The target is the alpha subunit of DNA-directed RNA polymerase from Sphingobacterium, part of the enzyme that copies DNA into RNA; the chain used here may be a single domain of it. The binder is a 93-residue minibinder.

Target sequence: MNPSEIISKLKELQARGEHMVSISELLDFIQRRNEELLYGVDLFNERFSLDPQLVTLLNDHGINTVGDLCSKSITDLLRIKSFGKRRGYQIYDFLRQFNLKLAP

Starting binder sequence: SKERAEKFLTFLNALFEHMQSFLTDDQFKALKIIIKASRSAVENGEPLEDAFVPIEYAENFKRLITNFLAYAFESGSSDEDEDELLSLFFSLN

Predicted complex (target, then binder):
Amino acid sequence: MNPSEIISKLKELQARGEHMVSISELLDFIQRRNEELLYGVDLFNERFSLDPQLVTLLNDHGINTVGDLCSKSITDLLRIKSFGKRRGYQIYDFLRQFNLKLAP
Amino acid sequence: SKERAEKFLTFLNALFEHMQSFLTDDQFKALKIIIKASRSAVENGEPLEDAFVPIEYAENFKRLITNFLAYAFESGSSDEDEDELLSLFFSLN
């Protein structure tokens, strides 16, 4: 079945009241699963491009996972010795990549 | 938005290209249908909220994604294609 025939068939099924799901709903599912799966991932995960010295510093303060990190505010992090504005920007850049934020 | 839809399509095409040997026939069929519905929406300037697939294909796709993400974050597993897929996946917004 060529692409045009597939689209016509999908519209026919929708018109008959078949149980349909929008593509937007699938993208929303992906975004929710992203957060759920990420929160448990260790910051040392080899797929993250975080500075190992930064991760070690965070681990020394009980911040071991993405979820632990997201539970902290920037104020909480700035209280850590050797954690200054440059490392704050690194964390913002990292979290933005995954559409995540620090706590208020 | 058109940018969000194009990023999604790019991710789907990469997943199709790189994960064929890891997909069941049902997952592969679901992925193809979702790609075609998404591509049609992008080409016609239609919002993704108005592009639909049968729930059976949606559920197979959700299982595929769940399995991919679980596999991708397993300890000791990494390759260049998986890193590309993860980068594309996390660029979705």

The site on the target is mostly helical. Nonpolar residues I6, I7, L10, I23, L26, L27, I30, L37 and L38 form much of it, with a short strand, M20 to S22, along one side and F98 near the end of the chain. Charged residues K11, D28 and R47 lie among them. In the starting model, binder helices 1 and 3 cover the nonpolar surface, the binder segment from L48 to I55 pairs with the target strand and its neighbors, and helix 4 reaches R47, N34 and F98.

All structures and all effects on binding come from a prediction model's scoring of the interface; nothing is measured. Each candidate is built from the best design so far, called the reference, which is at first the starting binder.

The first candidate carries A51V + F52K + E82T, and its predicted binding is unchanged, so the reference stays. A51 lies in a loop and pairs backbone to backbone with target I23; V51 keeps that pairing. F52 packs against Q14, M20, V21 and S22, and K52 loses only Q14. T82 gives up a salt bridge with R47 but still touches it. Binder D83 also pairs with R47, which may cushion the loss.

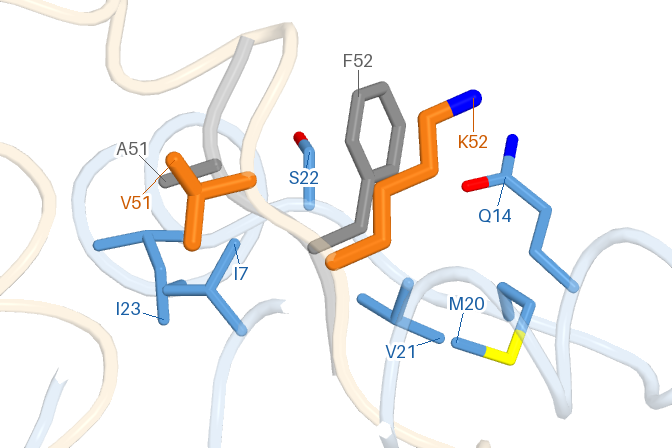
Binder mutations F52K and A51V near target residues I7, Q14, M20, V21, S22 and I23, with the old side chains in gray, the new ones in orange and the target in blue. Dashes in these pictures mark polar contacts in a single prediction; only those that persist from model to model count as bonds in the text.

A51I + L69H also leaves predicted affinity about where it was, and the reference is kept. I51 retains the backbone pairing with I23 and adds contact with I7. On helix 3, H69 still rests against L37 as L69 does. The added nonpolar contact at position 51 is probably too small to register.

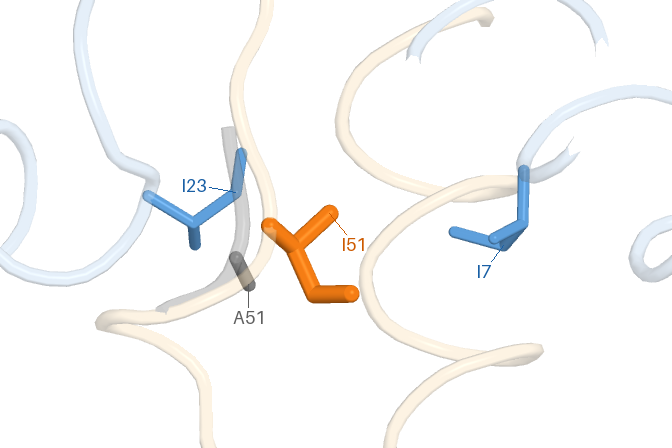
Binder mutation A51I beside target residues I7 and I23.

The next candidate combines L48H + A58F + E74Y, and predicted binding is greatly reduced; the reference does not change. The model no longer settles on a placement for the binder, so there are no new contacts to read. In the reference, L48 packs on I23 and S24 and pairs with the S24 backbone, A58 sits against V21, and E74 has no lasting contact. A polar histidine in a nonpolar spot, or a bulky phenylalanine in place of alanine, could be responsible, but the three are not separated.

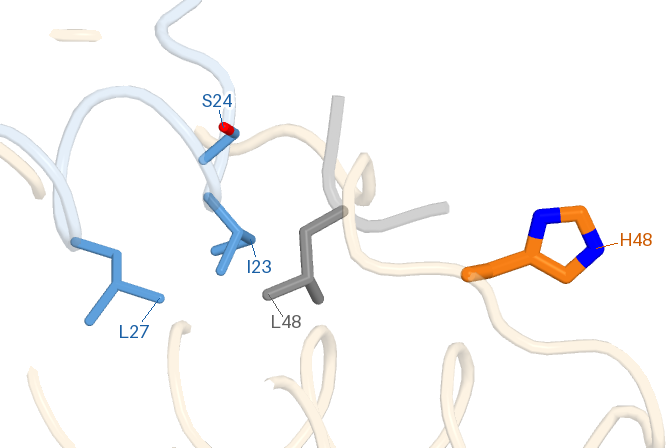
Binder mutation L48H, laid onto the earlier design's pose, near target residues I23, S24 and L27.

With A37E + S78G + F89M, predicted binding is unchanged and the reference stands. E37 keeps only a marginal contact with I23, losing those with I7 and L10, and G78 grazes R47 just as S78 does. On helix 4, M89 covers I30 and N34 like the phenylalanine before it, and its backbone gains a hydrogen bond to N34. Methionine is also large and nonpolar, which likely explains the easy exchange.

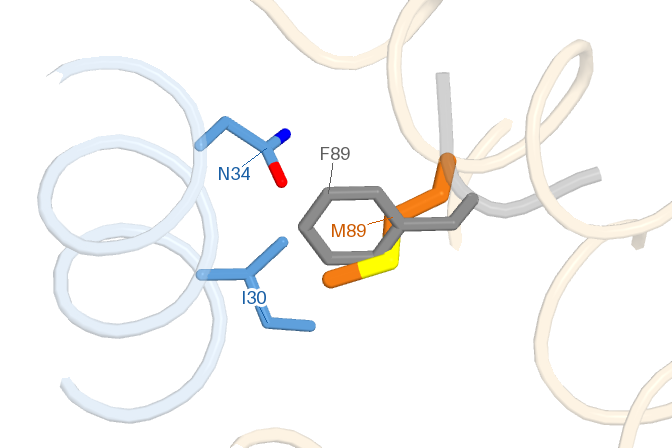
Binder mutation F89M against target residues I30 and N34.

A37R + L86D makes no real difference to predicted affinity, so nothing is carried forward. R37 packs on L10 and I23, where A37 makes only slight contact. L86 rests on R47, and D86 replaces that packing with a salt bridge to the same residue. Opposite charges suit each other here, yet the exchange appears to bring no net gain.

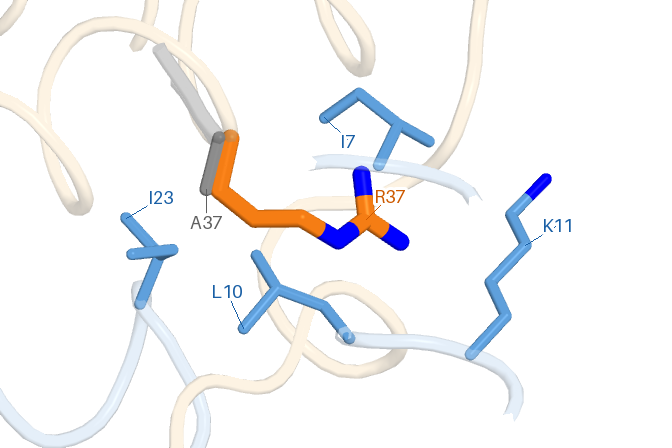
Binder mutation A37R near target residues I7, L10, K11 and I23.

In A51V + F52K + A72V, two mutations seen before are joined by a new one, and predicted binding again holds level; the reference remains. V51 and K52 behave as they did earlier. A72, on helix 3, offers its backbone to R47 in a hydrogen bond; V72 keeps this and adds side-chain packing on R47. Binder E46 also forms a salt bridge with K11, but these extra contacts do not show up as stronger predicted binding.

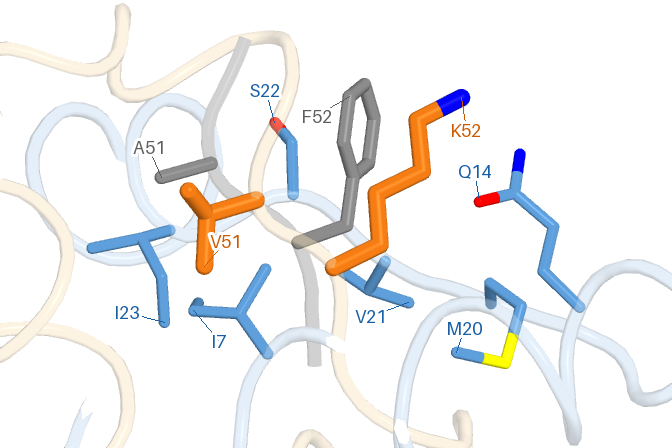
Binder mutations F52K and A51V near target residues I7, Q14, M20, V21, S22 and I23.

R4K + F89Y is likewise neutral in predicted binding, and the reference is retained. R4, on helix 1, packs on L27, forms a salt bridge with D28 and hydrogen-bonds to Q31; K4 keeps only the L27 contact. Y89 loses N34, while its side chain gains a hydrogen bond to the backbone of I30. That new polar contact may offset part of what is lost at position 4.

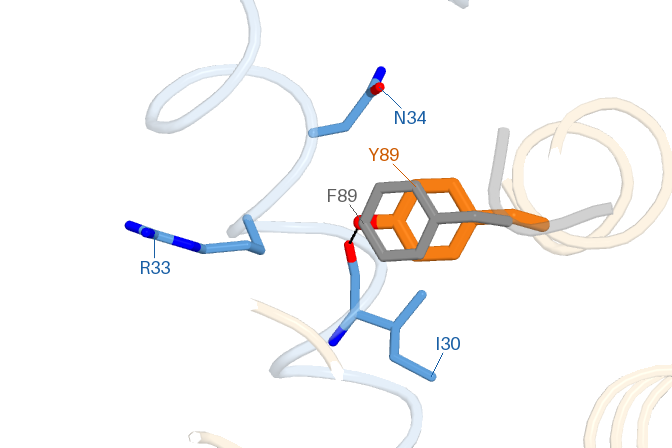
Binder mutation F89Y near target residues I30, R33 and N34.

For A51T + K62A + S78L, predicted affinity neither rises nor falls appreciably, and the reference stays in place. T51 preserves both the pairing and the packing with I23. A62 trades K62's contact with F29 for one with I30, and L78 lies more fully on R47. Elsewhere, I55 gains L10, L13 and Q14, while F8, I33 and I34 each lose a nonpolar contact, so gains and losses seem to balance.

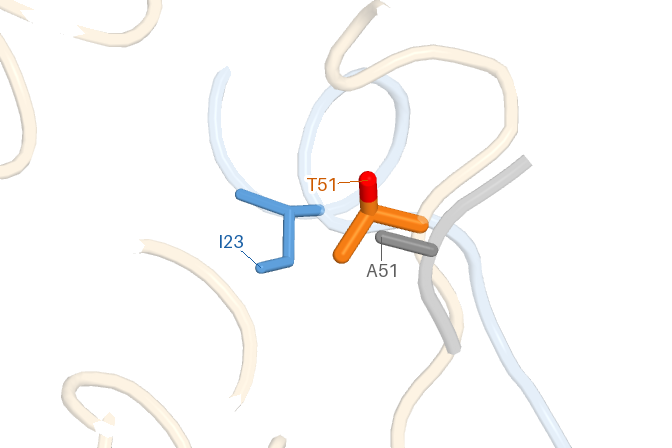
Binder mutation A51T beside target residue I23, with the old binder laid onto the new pose.

F52K + S77E gives unchanged predicted binding, and the reference is not replaced. K52 once more holds M20, V21 and S22 without Q14. S77 makes a backbone hydrogen bond to R47, which E77 loses, keeping only a faint contact. R4 also loses its bond to Q31. Lysine's long carbon chain may be what lets it stand in for phenylalanine at position 52.

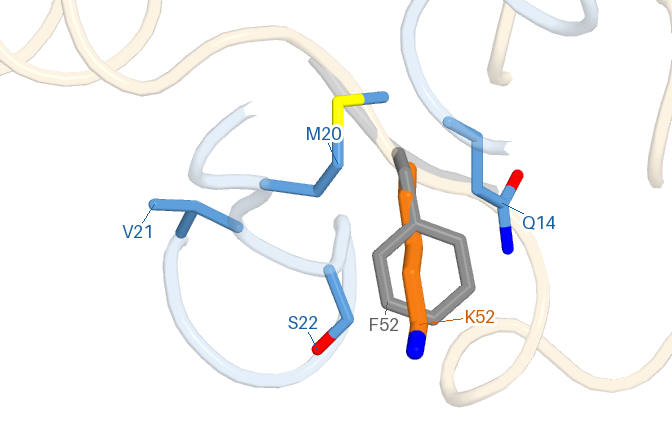
Binder mutation F52K near target residues Q14, M20, V21 and S22.

L86Y + F90L + L92I, at the end of the binder, makes predicted binding much stronger, and this candidate becomes the reference. Y86 turns from R47 to N34 and F98, packing on both and hydrogen-bonding to N34. L90 gives up N34 and L38 but keeps F98, and its backbone bonds to N99. I92 holds L27 and loses I30. An aromatic ring with a polar group seems well matched to F98 and N34, though the three mutations are not tested apart.

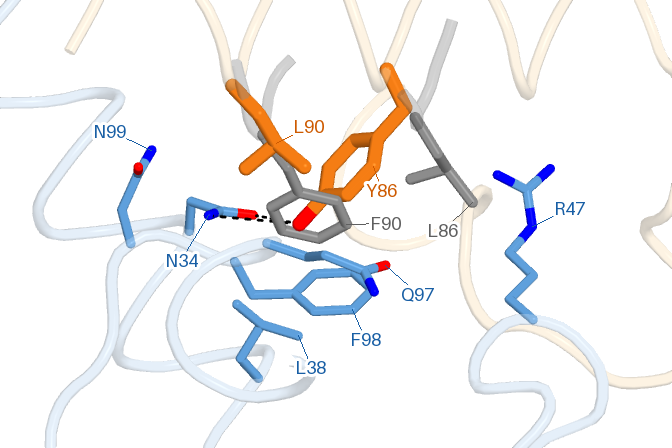
Binder mutations F90L and L86Y near target residues N34, L38, R47, Q97, F98 and N99.

Built on this new reference, A51D + F61L + K62N shows no meaningful change in predicted binding, so the reference stays. D51 still pairs with and packs on I23. L61 and N62 keep only light contact with L26, where F61 and K62 pack more firmly. I34 also loses I23 and L26, while R4 gains a hydrogen bond to S24. The retained backbone pairing may explain why even a charged residue is accepted at position 51.

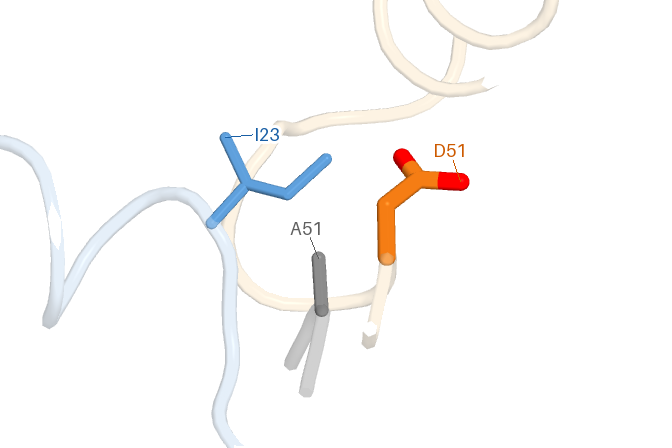
Binder mutation A51D beside target residue I23.

E82D + Y86L sharply weakens predicted binding, and the reference is left as it was. L86 swings back to R47, giving up the packing on N34 and F98 and the hydrogen bond to N34. D82 no longer makes the salt bridge that E82 has with R47. Leucine cannot supply tyrosine's polar group, a likely part of the drop, but the share due to each mutation is unknown.

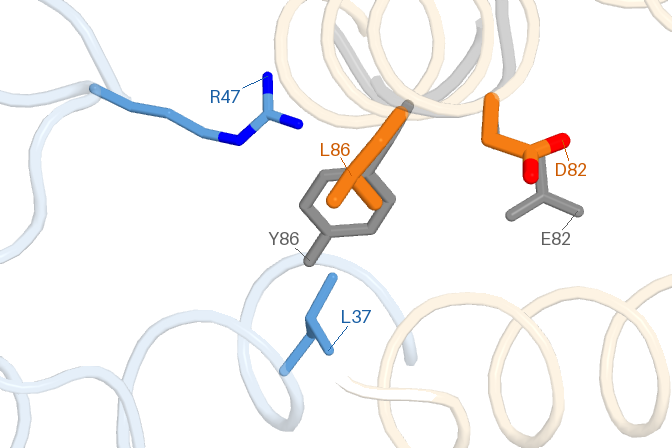
Binder mutations Y86L and E82D near target residues L37 and R47, with the old binder laid onto the new pose.

F8I + P54Y + S77W greatly lowers predicted affinity, and the reference holds. Again the model finds no dependable placement. In the reference, F8 packs on I23 and L27, P54 packs on M20, and S77 has no lasting contact. Tyrosine and tryptophan are much larger than the residues they replace, so crowding is possible, but no contacts are available to confirm it.

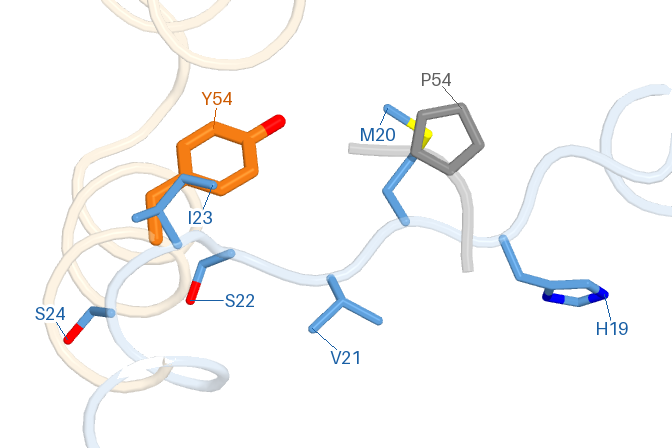
Binder mutation P54Y, laid onto the earlier design's pose, near target residues H19, M20, V21, S22, I23 and S24.

K62A + A72V improves predicted binding plainly, and the candidate becomes the new reference. A62 drops F29 and keeps slight contact with I6 and L26. V72 retains its backbone bond to R47 and now packs on it too. R4 gains a hydrogen bond to S24, and I55 gains Q14 and M20, while I34 and A37 lose contacts. Each mutation was neutral in an earlier combination, so the contacts alone do not fully explain the gain.

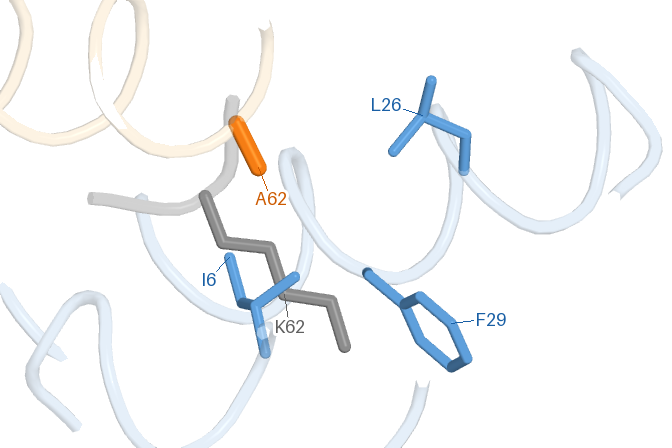
Binder mutation K62A near target residues I6, L26 and F29.

A37Q + A51Y + N93L gives much weaker predicted binding, and the reference is unchanged. Q37 packs on I23, and L93 gains Q31 and N34. Y51 keeps the backbone pairing with I23 but loses the packing, and L48 loses its backbone pairing with S24. Binder R63 also comes near K11, a like charge. Tyrosine is far bulkier than the valine, isoleucine, threonine and aspartate tolerated at position 51, so its size is a plausible cause, though not an isolated one.

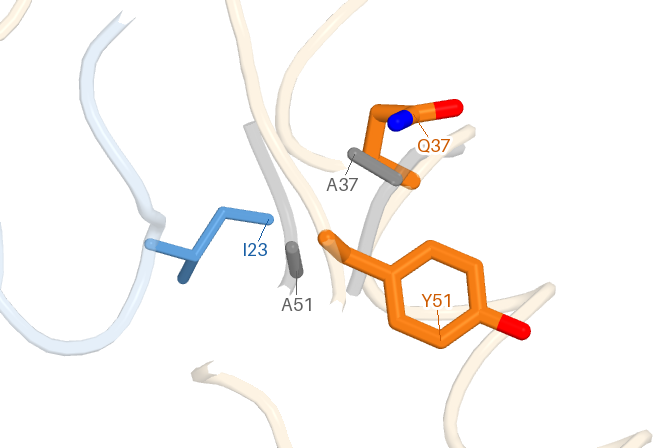
Binder mutations A51Y and A37Q near target residue I23.

With S38N + D79E + E82P, predicted binding is reduced, and the reference is kept. N38 grazes I23 as S38 does, and E79 loses a faint contact with R47. P82 gives up the salt bridge with R47. Threonine at position 82 gave up the same bridge at no predicted cost in the starting binder, so proline's poor fit within a helix may matter as well.

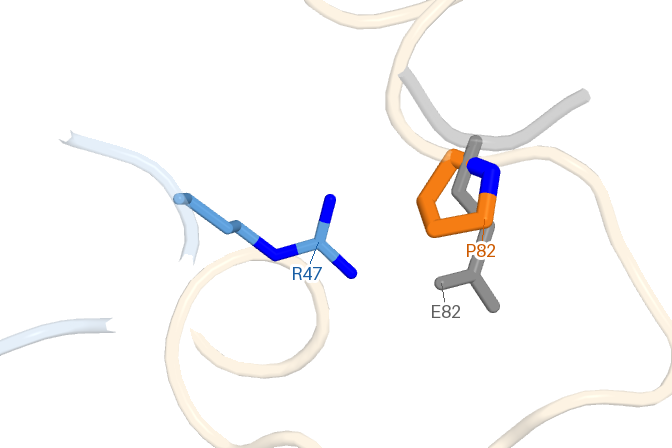
Binder mutation E82P beside target residue R47.

R63K + D83P + L90A also weakens predicted binding, leaving the reference in place. K63 still packs on I7. P83 exchanges a salt bridge with R47 for simple packing. A90 loses both the packing on F98 and the backbone bond to N99, leaving slight contact with Q97 and N99. Alanine is probably too small to cover F98, but the loss at position 83 may contribute.

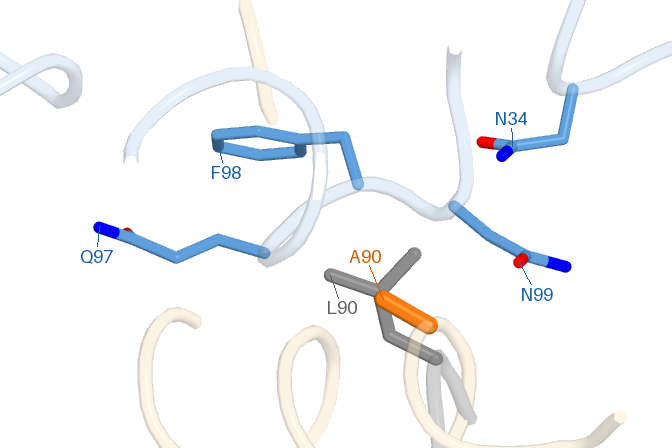
Binder mutation L90A near target residues N34, Q97, F98 and N99.

V53K + E59Q causes a large fall in predicted affinity, and the reference stands. The model gives no reliable placement. In the reference, V53 pairs with the V21 backbone and packs on I23, while E59 packs on I7 and L10 and forms a salt bridge with K11. Glutamine carries no charge and cannot keep that bridge, which may be one cause; the effect of lysine at position 53 is not separated from it.

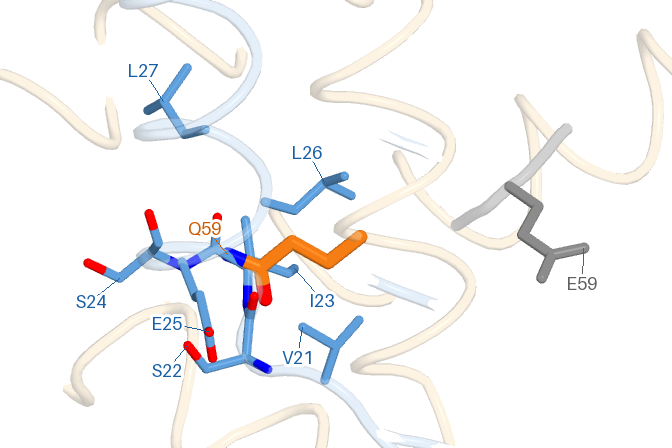
Binder mutation E59Q, laid onto the earlier design's pose, near target residues V21, S22, I23, S24, E25, L26 and L27.

The overall best design is therefore the starting binder with K62A + A72V + L86Y + F90L + L92I, and its predicted binding is much stronger than at the start.

Final binder sequence: SKERAEKFLTFLNALFEHMQSFLTDDQFKALKIIIKASRSAVENGEPLEDAFVPIEYAENFARLITNFLAYVFESGSSDEDEDELYSLFLSIN

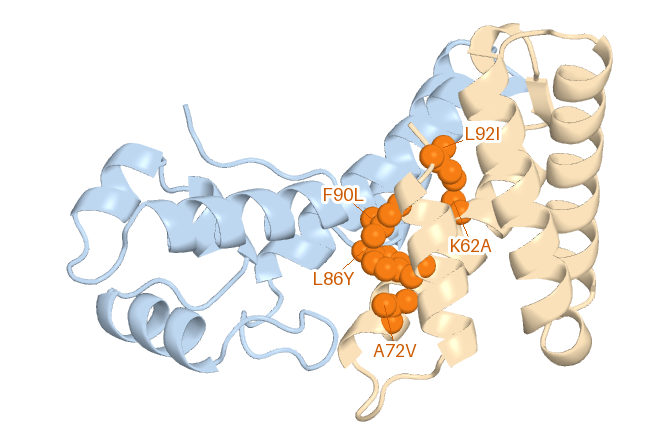
The whole final complex, with the target in pale blue, the binder in pale orange and the side chains that differ from the start as orange spheres.

The predictions favor a binder that meets this target in three ways. Near the end of the chain, they favor tyrosine at position 86, facing N34 and F98, with leucine at 90 and isoleucine at 92; these arrived together, so their separate worth is open. Alanine at 90 looks too small, though it was tried only alongside other mutations.

Along the target strand, L48, V53 and P54 supply backbone pairing or nonpolar contact, and every candidate that altered one of them fared much worse, always in company. Position 51 accepts small or medium side chains, but tyrosine is best avoided. Position 52 accepts lysine as readily as phenylalanine.

Around the charges, acidic residues suit R47 at positions 82 and 83 and K11 at position 59. One lost bridge to R47 can be tolerated, but proline in helix 4 is a poor prospect. Valine at 72 and alanine at 62 are favored as a pair. On helix 1, phenylalanine at position 8 covers I23 and L27 and is safest kept, while positions 37 and 89 tolerated several replacements in the starting binder.